The difficulty at this site is charge. Arginine and lysine side chains, long and flexible, stand among polar asparagine, serine, threonine and histidine, with only a little greasy surface nearby. A binder has to answer the positive charge, satisfy the polar groups, and still find something to pack against. The target is a response regulator transcription factor from Actinomycetes, one of a broad class of bacterial proteins that switch genes on or off. The binder is a nanobody, a single antibody domain that reaches its target mostly through three loops, CDR1 to CDR3.

No laboratory binding data stand behind this page; every structure and every effect described is a computed prediction.

Target sequence: MEHLDSGGGLGLSTRDLAVLGMLASGADIAQIASALNYSGRTIKNIIHGITNTLGVNNRTQAVAYVVRAGLL

Starting nanobody sequence: EVQLLESGGGLVQPGGSLRLSCAASGRSISSLGLAWFRQAPGKERELVSEILSSGSTDYADSVKGRFTISRDNSKNTLYLQMNSLKPEDTAVYYCNAERVTSSTVVEYWGQGTLVTVSS

Predicted starting complex, target first:
């Protein structure tokens, strides 16, 4: 994947892209939480923030959006 | 920059009900992830319930069917309706808010309100 370390130009942080990458790889909330040293609650809140930033309705749409944009 | 103030705690008999309130100021609760936590004497603080800005809710197994989280955006207030209370629900209940930005996660906590369920 080729992008600048600027959060992808969509208003997403590198943390947000990491969460989306793990979702795209099939990780569940518990796995993402463990990998990033957050609680599952915090991961759910991060995902909600991502969907708001991208203007989409759910995590599946968020993953699809950034994959199509070449950010994953 | 977000302040949270809980109220509604008190002494109640087993089987009784209480409604907790958490008045927020500084930001609209519609932009926050909201939750209730509780801490019983000698135990770790635990998540009781959460509500996302989407309205999606979740509950700890021990309170499902008995507790209901809700919010009123016009009053900037989070609620927890607690029914069928048991002695094991005795704890200090804390309101919690998370503000998630593109670069940070910031948490805010209230002072807590004591709920005592006497058997």
């Amino acid at each position: 994947m080729e992008h600048l370390d600027s959060g992808g130009g969509l208003g997403l942080s590198t943390r947000d892209l990491a969460v989306l990458g793990m979702l795209a790889s099939g990780a569940d909330i518990a796995q993402i939480a463990s990998a990033l040293n957050y609680s599952g609650r915090t991961i759910k809140n991060i995902i909600h923030g991502i969907t708001n930033t991208l203007g989409v309705n759910n995590r599946t749409q968020a993953v699809a959006y950034v994959v199509r944009a070449g950010l994953l | 920059e977000v302040q949270l103030l809980e109220s509604g705690g008190g002494l109640v008999q087993p089987g009784g009900s209480l409604r907790l309130s958490c008045a927020a100021s500084g930001r609209s609760i519609s932009s926050l992830g909201l939750a209730w936590f509780r801490q019983a004497p000698g135990k770790e603080r635990e998540l009781v319930s959460e509500i996302l800005s989407s309205g999606s809710t979740d509950y700890a197994d021990s309170v499902k069917g008995r507790f209901t989280i809700s919010r009123d955006n016009s009053k900037n207030t989070l609620y927890l309706q607690m029914n069928s209370l048991k002695p094991e629900d005795t704890a200090v209940y804390y309101c919690n808010a998370e503000r998630v930005t593109s670069s940070t996660v910031v948490e805010y906590w209230g002072q807590g309100t004591l709920v005592t369920v006497s058997s």

Both chains are numbered sequentially from their first residue, not by an antibody scheme.

In the starting model, the binder's E98 (CDR3) formed a salt bridge with target R41 and hydrogen bonds to T42 and N45. E50 (CDR2) paired with R41 and K44, D58 with K44, and E107 with R41. V100, at the tip of CDR3, lay against N45 and I46, while the backbone of T101, S102 and T104 bonded to R15 and S13. This was the first working design.

### Variant 1: G33P, S54G

G33 in CDR1 made slight contact with target R41 and N45, and S54 in CDR2 made slight contact with H48. G33P with S54G appeared detrimental to predicted binding, and the working design stayed as it was. The model gave no reliable placement for the new residues. One possible reason is that proline stiffened CDR1 while glycine loosened CDR2.

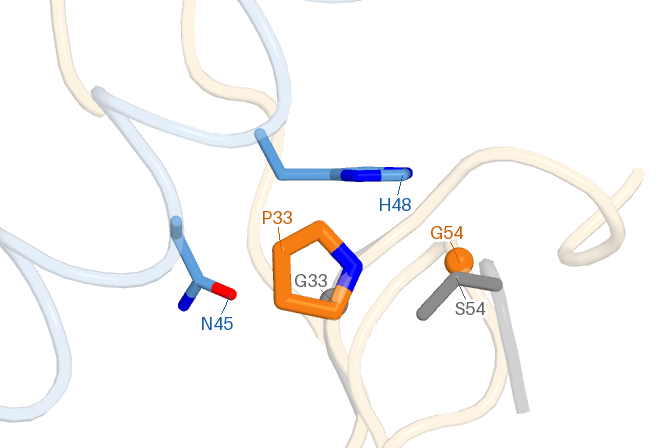
Old side chains are gray, new ones (G33P, S54G) orange, and target residues N45 and H48 blue. Here and below, any dashes link polar atoms that lie close in one sampled model; the discussion ignores those that don't recur across predictions.

### Variant 2: L52A, T101N

L52 in CDR2 lightly touched target N45, and T101 in CDR3 held R15 through its backbone. Given L52A and T101N, the variant was expected to fall short of the working design in binding the target, so neither edit was kept. Its pose was too uncertain to read contacts from. Alanine offers less greasy surface than leucine, which may have contributed.

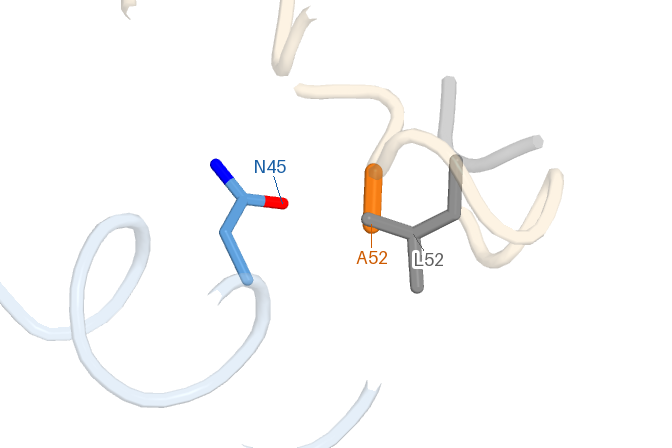
L52A beside target N45.

### Variant 3: S28T, E50D

S28 in CDR1 had no steady contact with the target. E50 in CDR2 formed salt bridges with target R41 and K44. Comment attached to S28T with E50D: the pair seems to help binding, by prediction, and both edits were carried forward. D50 kept the salt bridge with K44 but only lay against R41, and T28 still touched nothing steadily. The contacts alone do not explain the gain; the shorter acid may simply have fitted better.

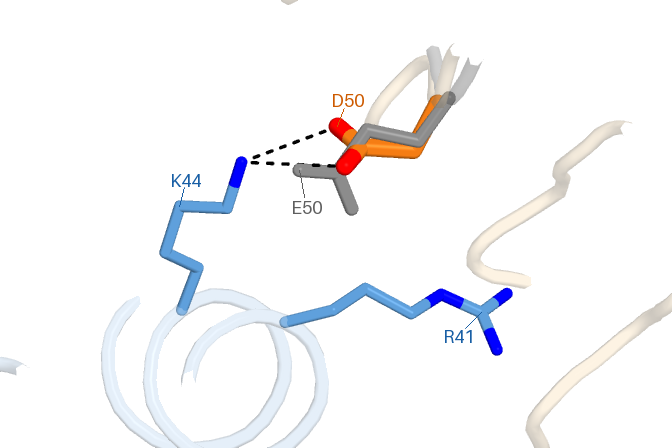
E50D beside target R41 and K44.

### Variant 4: A35F, T101S

A35 in CDR1 rested against target R41, and T101 still bonded to R15 through its backbone. The way I see it, A35F with T101S was a heavy predicted loss for binding, and the working design was unchanged. No dependable pose came out of the model. Phenylalanine is far bulkier than alanine and may not have fitted there, though T101S was not tested separately.

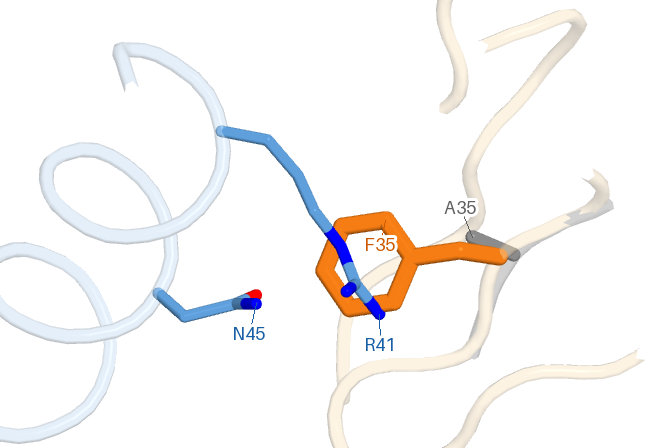
A35F beside target R41 and N45.

### Variant 5: L52H, V100L

In the working design L52 now lay against target N45, and V100 covered N45 and I46. L52H with V100L appeared strongly detrimental to predicted binding, and both edits were dropped. The new contacts could not be placed with confidence. Histidine is more polar than leucine, and leucine is larger than valine, so either change could have upset the packing.

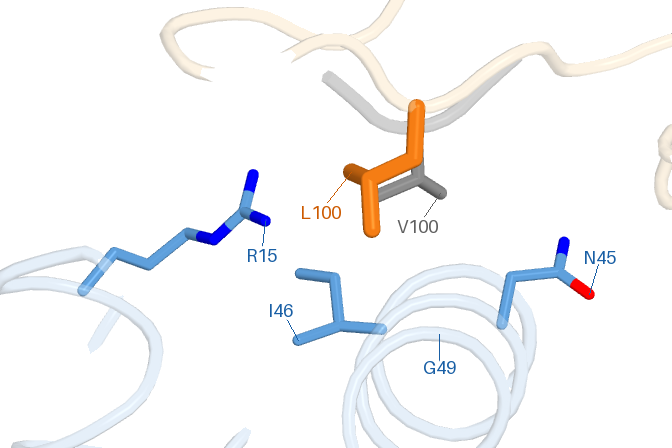
V100L beside target R15, N45, I46 and G49.

### Variant 6: V100A, T101E

V100 again began against target N45 and I46, with the backbone of T101 bonded to R15. Given V100A and T101E, the variant was expected to fall far short of the working design in binding the target, which therefore stood. The interface was again unresolved. Alanine is smaller than valine and probably left N45 and I46 less well covered; what T101E added to the loss is unknown.

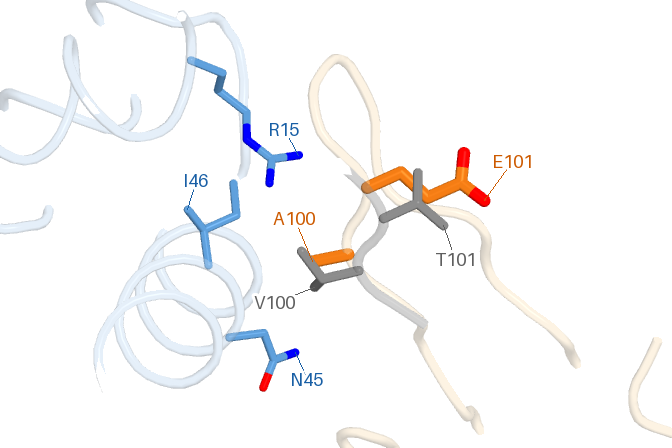
V100A and T101E beside target R15, N45 and I46.

### Variant 7: S103P, T104S

S103 in CDR3 had no steady partner, while its neighbor T104 bonded to target R15 through its backbone. Comment attached to S103P with T104S: the pair seems to help binding, by prediction, and both edits joined the working design. The backbone bond to R15 passed to P103, leaving S104 only in light contact with R15. The side chain of S102 now bonded to the backbone of S13, and S53 gained hydrogen bonds to N45, although D50 lost its salt bridge with K44. Proline's rigidity may have steadied this stretch of CDR3.

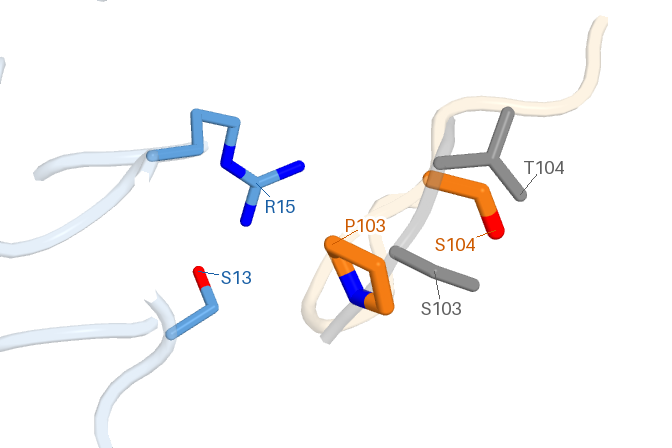
S103P and T104S beside target S13 and R15.

### Variant 8: I29V, S53I

I29 in CDR1 had no steady target contact. S53 in CDR2 bonded to target N45 through both its backbone and its side chain. The way I see it, I29V with S53I was a large predicted gain for binding, and both edits were carried forward. I53 kept the backbone bond and lay against N45 and H48, while L52 packed against N45 again. E98 gave up its hydrogen bond to N45. The likeliest reason is the added greasy surface at position 53, since V29 still touched nothing steadily.

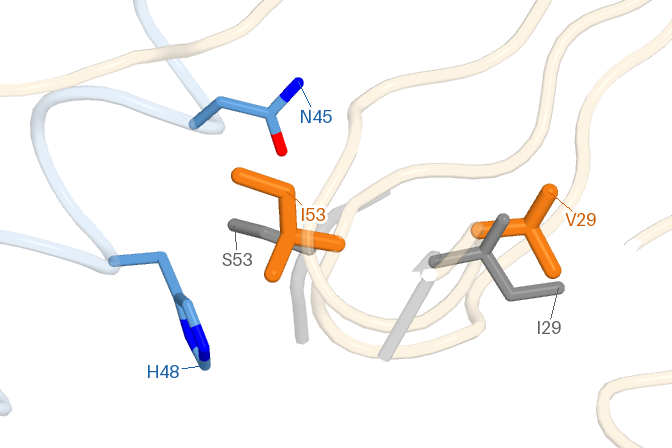
S53I and I29V, with target N45 and H48.

### Variant 9: L52F, S104T

L52 lay across target R41, K44 and N45, and S104 grazed R15. L52F with S104T appeared strongly detrimental to predicted binding, and the working design was retained. F52 still reached R41 and K44 but no longer N45, and D50 lost its contact with R41. T104 touched R15 as lightly as serine had. The bulkier aromatic ring probably suited this spot less well than leucine.

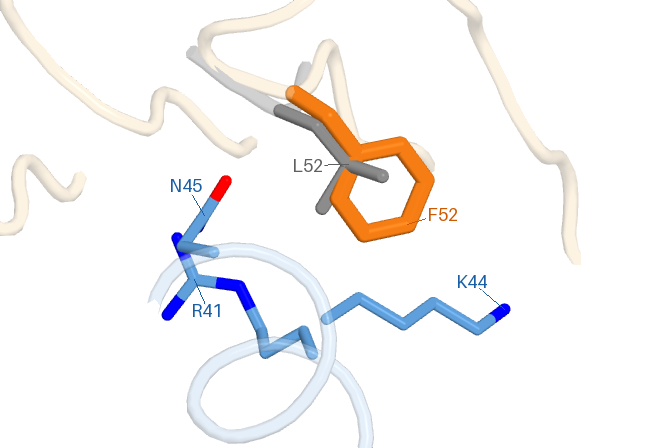
L52F beside target R41, K44 and N45.

### Variant 10: I53N, S104Q

I53 held target N45 through its backbone and packed against N45 and H48; S104 lightly touched R15. Given I53N and S104Q, the variant was expected to fall short of the working design in binding the target, and neither edit was kept. N53 made the same kinds of contact as isoleucine, and Q104 still only grazed R15, but L52 came away from N45. Asparagine's polar side chain probably packed less favorably than isoleucine's.

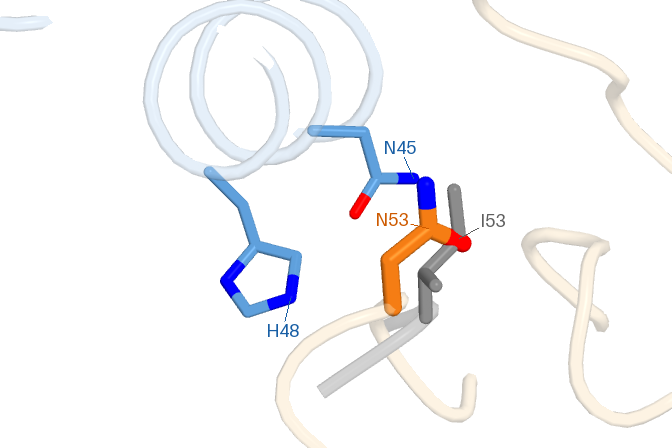
I53N beside target N45 and H48.

### Variant 11: D50Y, S54T

D50 lay against target R41, and S54 against H48. Comment attached to D50Y with S54T: the pair seems to hurt binding badly, by prediction, and the working design remained in place. The whole binder shifted on the target, neither new residue found a steady contact, and E98 lost its packing against T42. Tyrosine is much larger than aspartate and lacks its negative charge, a poor exchange beside arginine.

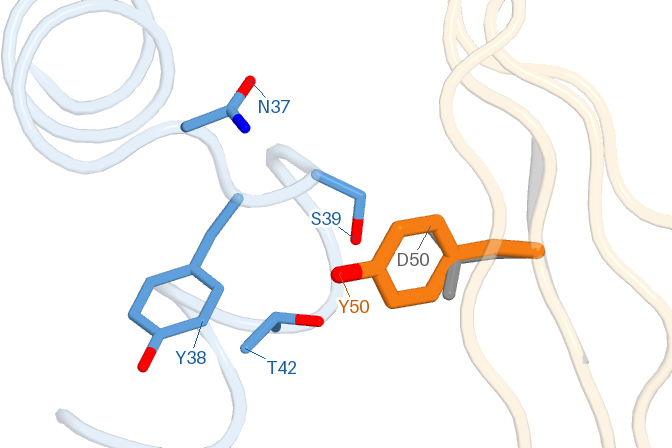
D50Y in the new pose, near target N37, Y38, S39 and T42.

### Variant 12: N96K, V100N

N96 in CDR3 formed a hydrogen bond with target R41, and V100 covered N45 and I46. The way I see it, N96K with V100N was a heavy predicted loss for binding, and both edits were left out. K96 had no steady contact, and N100 bonded to R15 instead of packing. The E98 salt bridge with R41 and the T101 backbone bond to R15 also disappeared. Lysine probably repelled the like-charged R41, while asparagine gave up greasy surface.

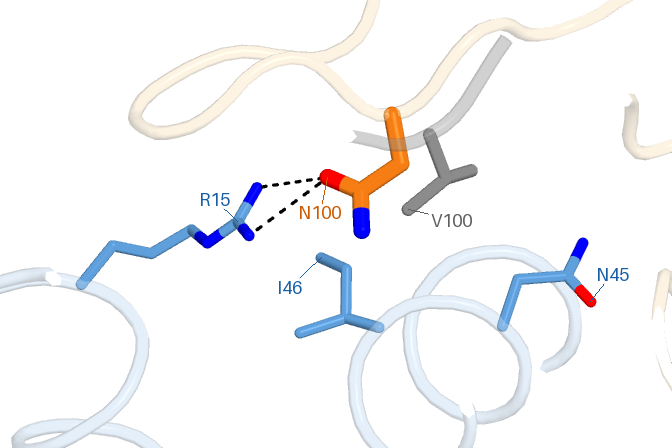
V100N beside target R15, N45 and I46.

### Variant 13: G33T, S104E

G33 just reached target N45, and S104 just reached R15. G33T with S104E appeared strongly detrimental to predicted binding, so the working design did not change. With no trustworthy pose, the contacts cannot account for the result. E104 might have been expected to attract R15, so the added bulk at position 33 is one suspect, though an unproven one.

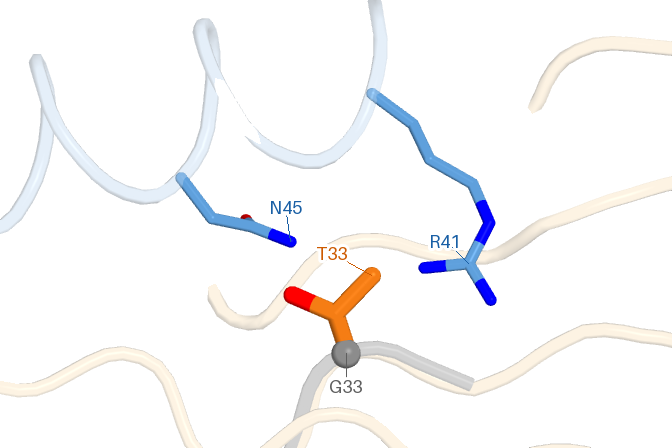
G33T beside target R41 and N45.

### Variant 14: G33L, P103A

G33 was again in slight contact with target N45, and P103 bonded to R15 through its backbone. Given G33L and P103A, the variant was expected to fall far short of the working design in binding the target, and it was set aside. L33 did pack against T42 and N45, and D58 regained its salt bridge with K44. In return, A103 lost the bond to R15, I53 lost its packing against N45 and H48, and L52 left R41. The larger side chain at position 33 may have displaced CDR2.

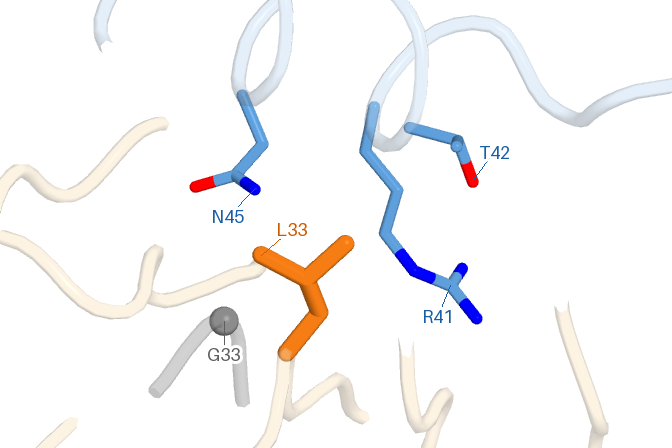
G33L beside target R41, T42 and N45.

### Variant 15: E98Q, S102L

E98 formed a salt bridge with target R41 and a hydrogen bond to T42, packing against both. The side chain of S102 bonded to S13 and D16. Comment attached to E98Q with S102L: the pair seems to hurt binding badly, by prediction, and neither edit was adopted. Q98 kept its packing and bonded to T42 and N45, but the salt bridge was gone, even though D50 formed one with R41. L102 only packed against S13. Losing a negative charge at 98 and a polar group at 102 plausibly both counted.

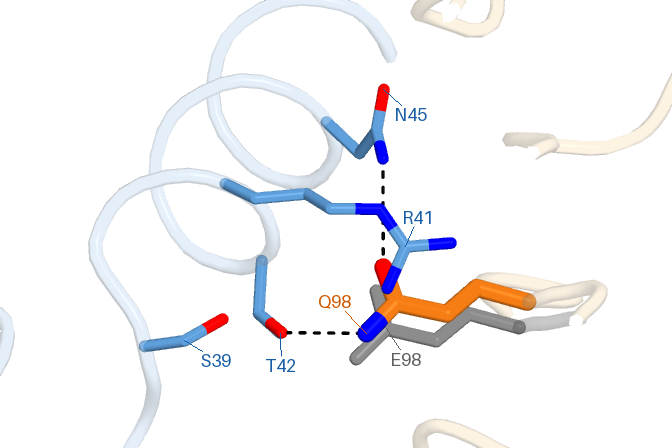
E98Q beside target S39, R41, T42 and N45.

### Variant 16: S54D, E98G

S54 lay against target H48, and E98 still held R41 and T42. The way I see it, S54D with E98G was a heavy predicted loss for binding, and the working design stood. The new interface could not be resolved. Glycine has no side chain with which to pair with R41, which is the plainest likely reason, though S54D may have added to the harm.

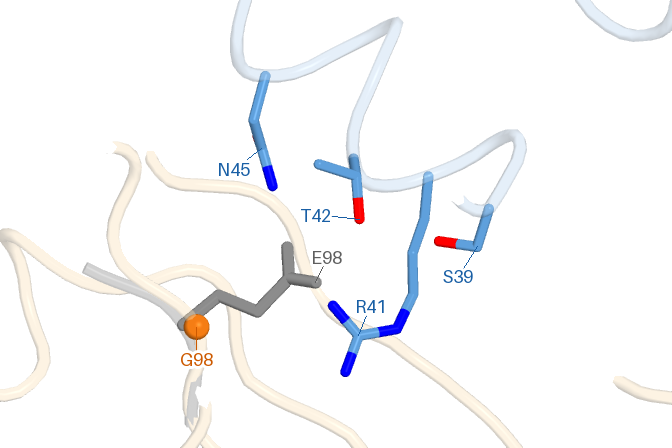
E98G beside target S39, R41, T42 and N45.

### The final design

The best predicted binder was the working design set by variant 8. It differs from the start by S28T, I29V, E50D, S53I, S103P and T104S, and its modelled interface carries moderate confidence.

Final nanobody sequence: EVQLLESGGGLVQPGGSLRLSCAASGRTVSSLGLAWFRQAPGKERELVSDILISGSTDYADSVKGRFTISRDNSKNTLYLQMNSLKPEDTAVYYCNAERVTSPSVVEYWGQGTLVTVSS

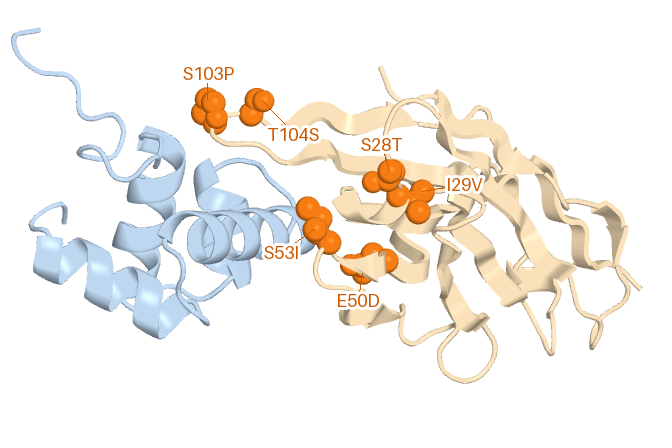
The whole complex, with the target pale blue, the binder pale orange, and the side chains that differ from the start shown as orange spheres.

### What this target wants from a binder

The predictions favor a negative charge facing R41, with greasy side chains packed around it. Position 98 is best served by glutamate: neither glutamine nor glycine held up, though each came with a second edit. At position 50, the shorter aspartate was preferred to glutamate, and tyrosine did poorly.

Position 53 favors isoleucine over serine or asparagine, resting on N45 and H48. Position 52 favors leucine; alanine, histidine and phenylalanine all came with losses. Position 100 favors valine, since leucine, alanine and asparagine all fared worse, which suggests a need for both greasiness and the right size.

Around R15 and S13, the favored stretch is T101, S102, P103 and S104, held largely by backbone bonds and the small polar side chain of S102. N96 suits R41 better than lysine seems to.

What to avoid is bulk at positions 33 and 35, positive charge facing R41, and changes to S54, where glycine, threonine and aspartate all accompanied losses. Because every variant carried two edits, these are leanings for single positions, not settled rules.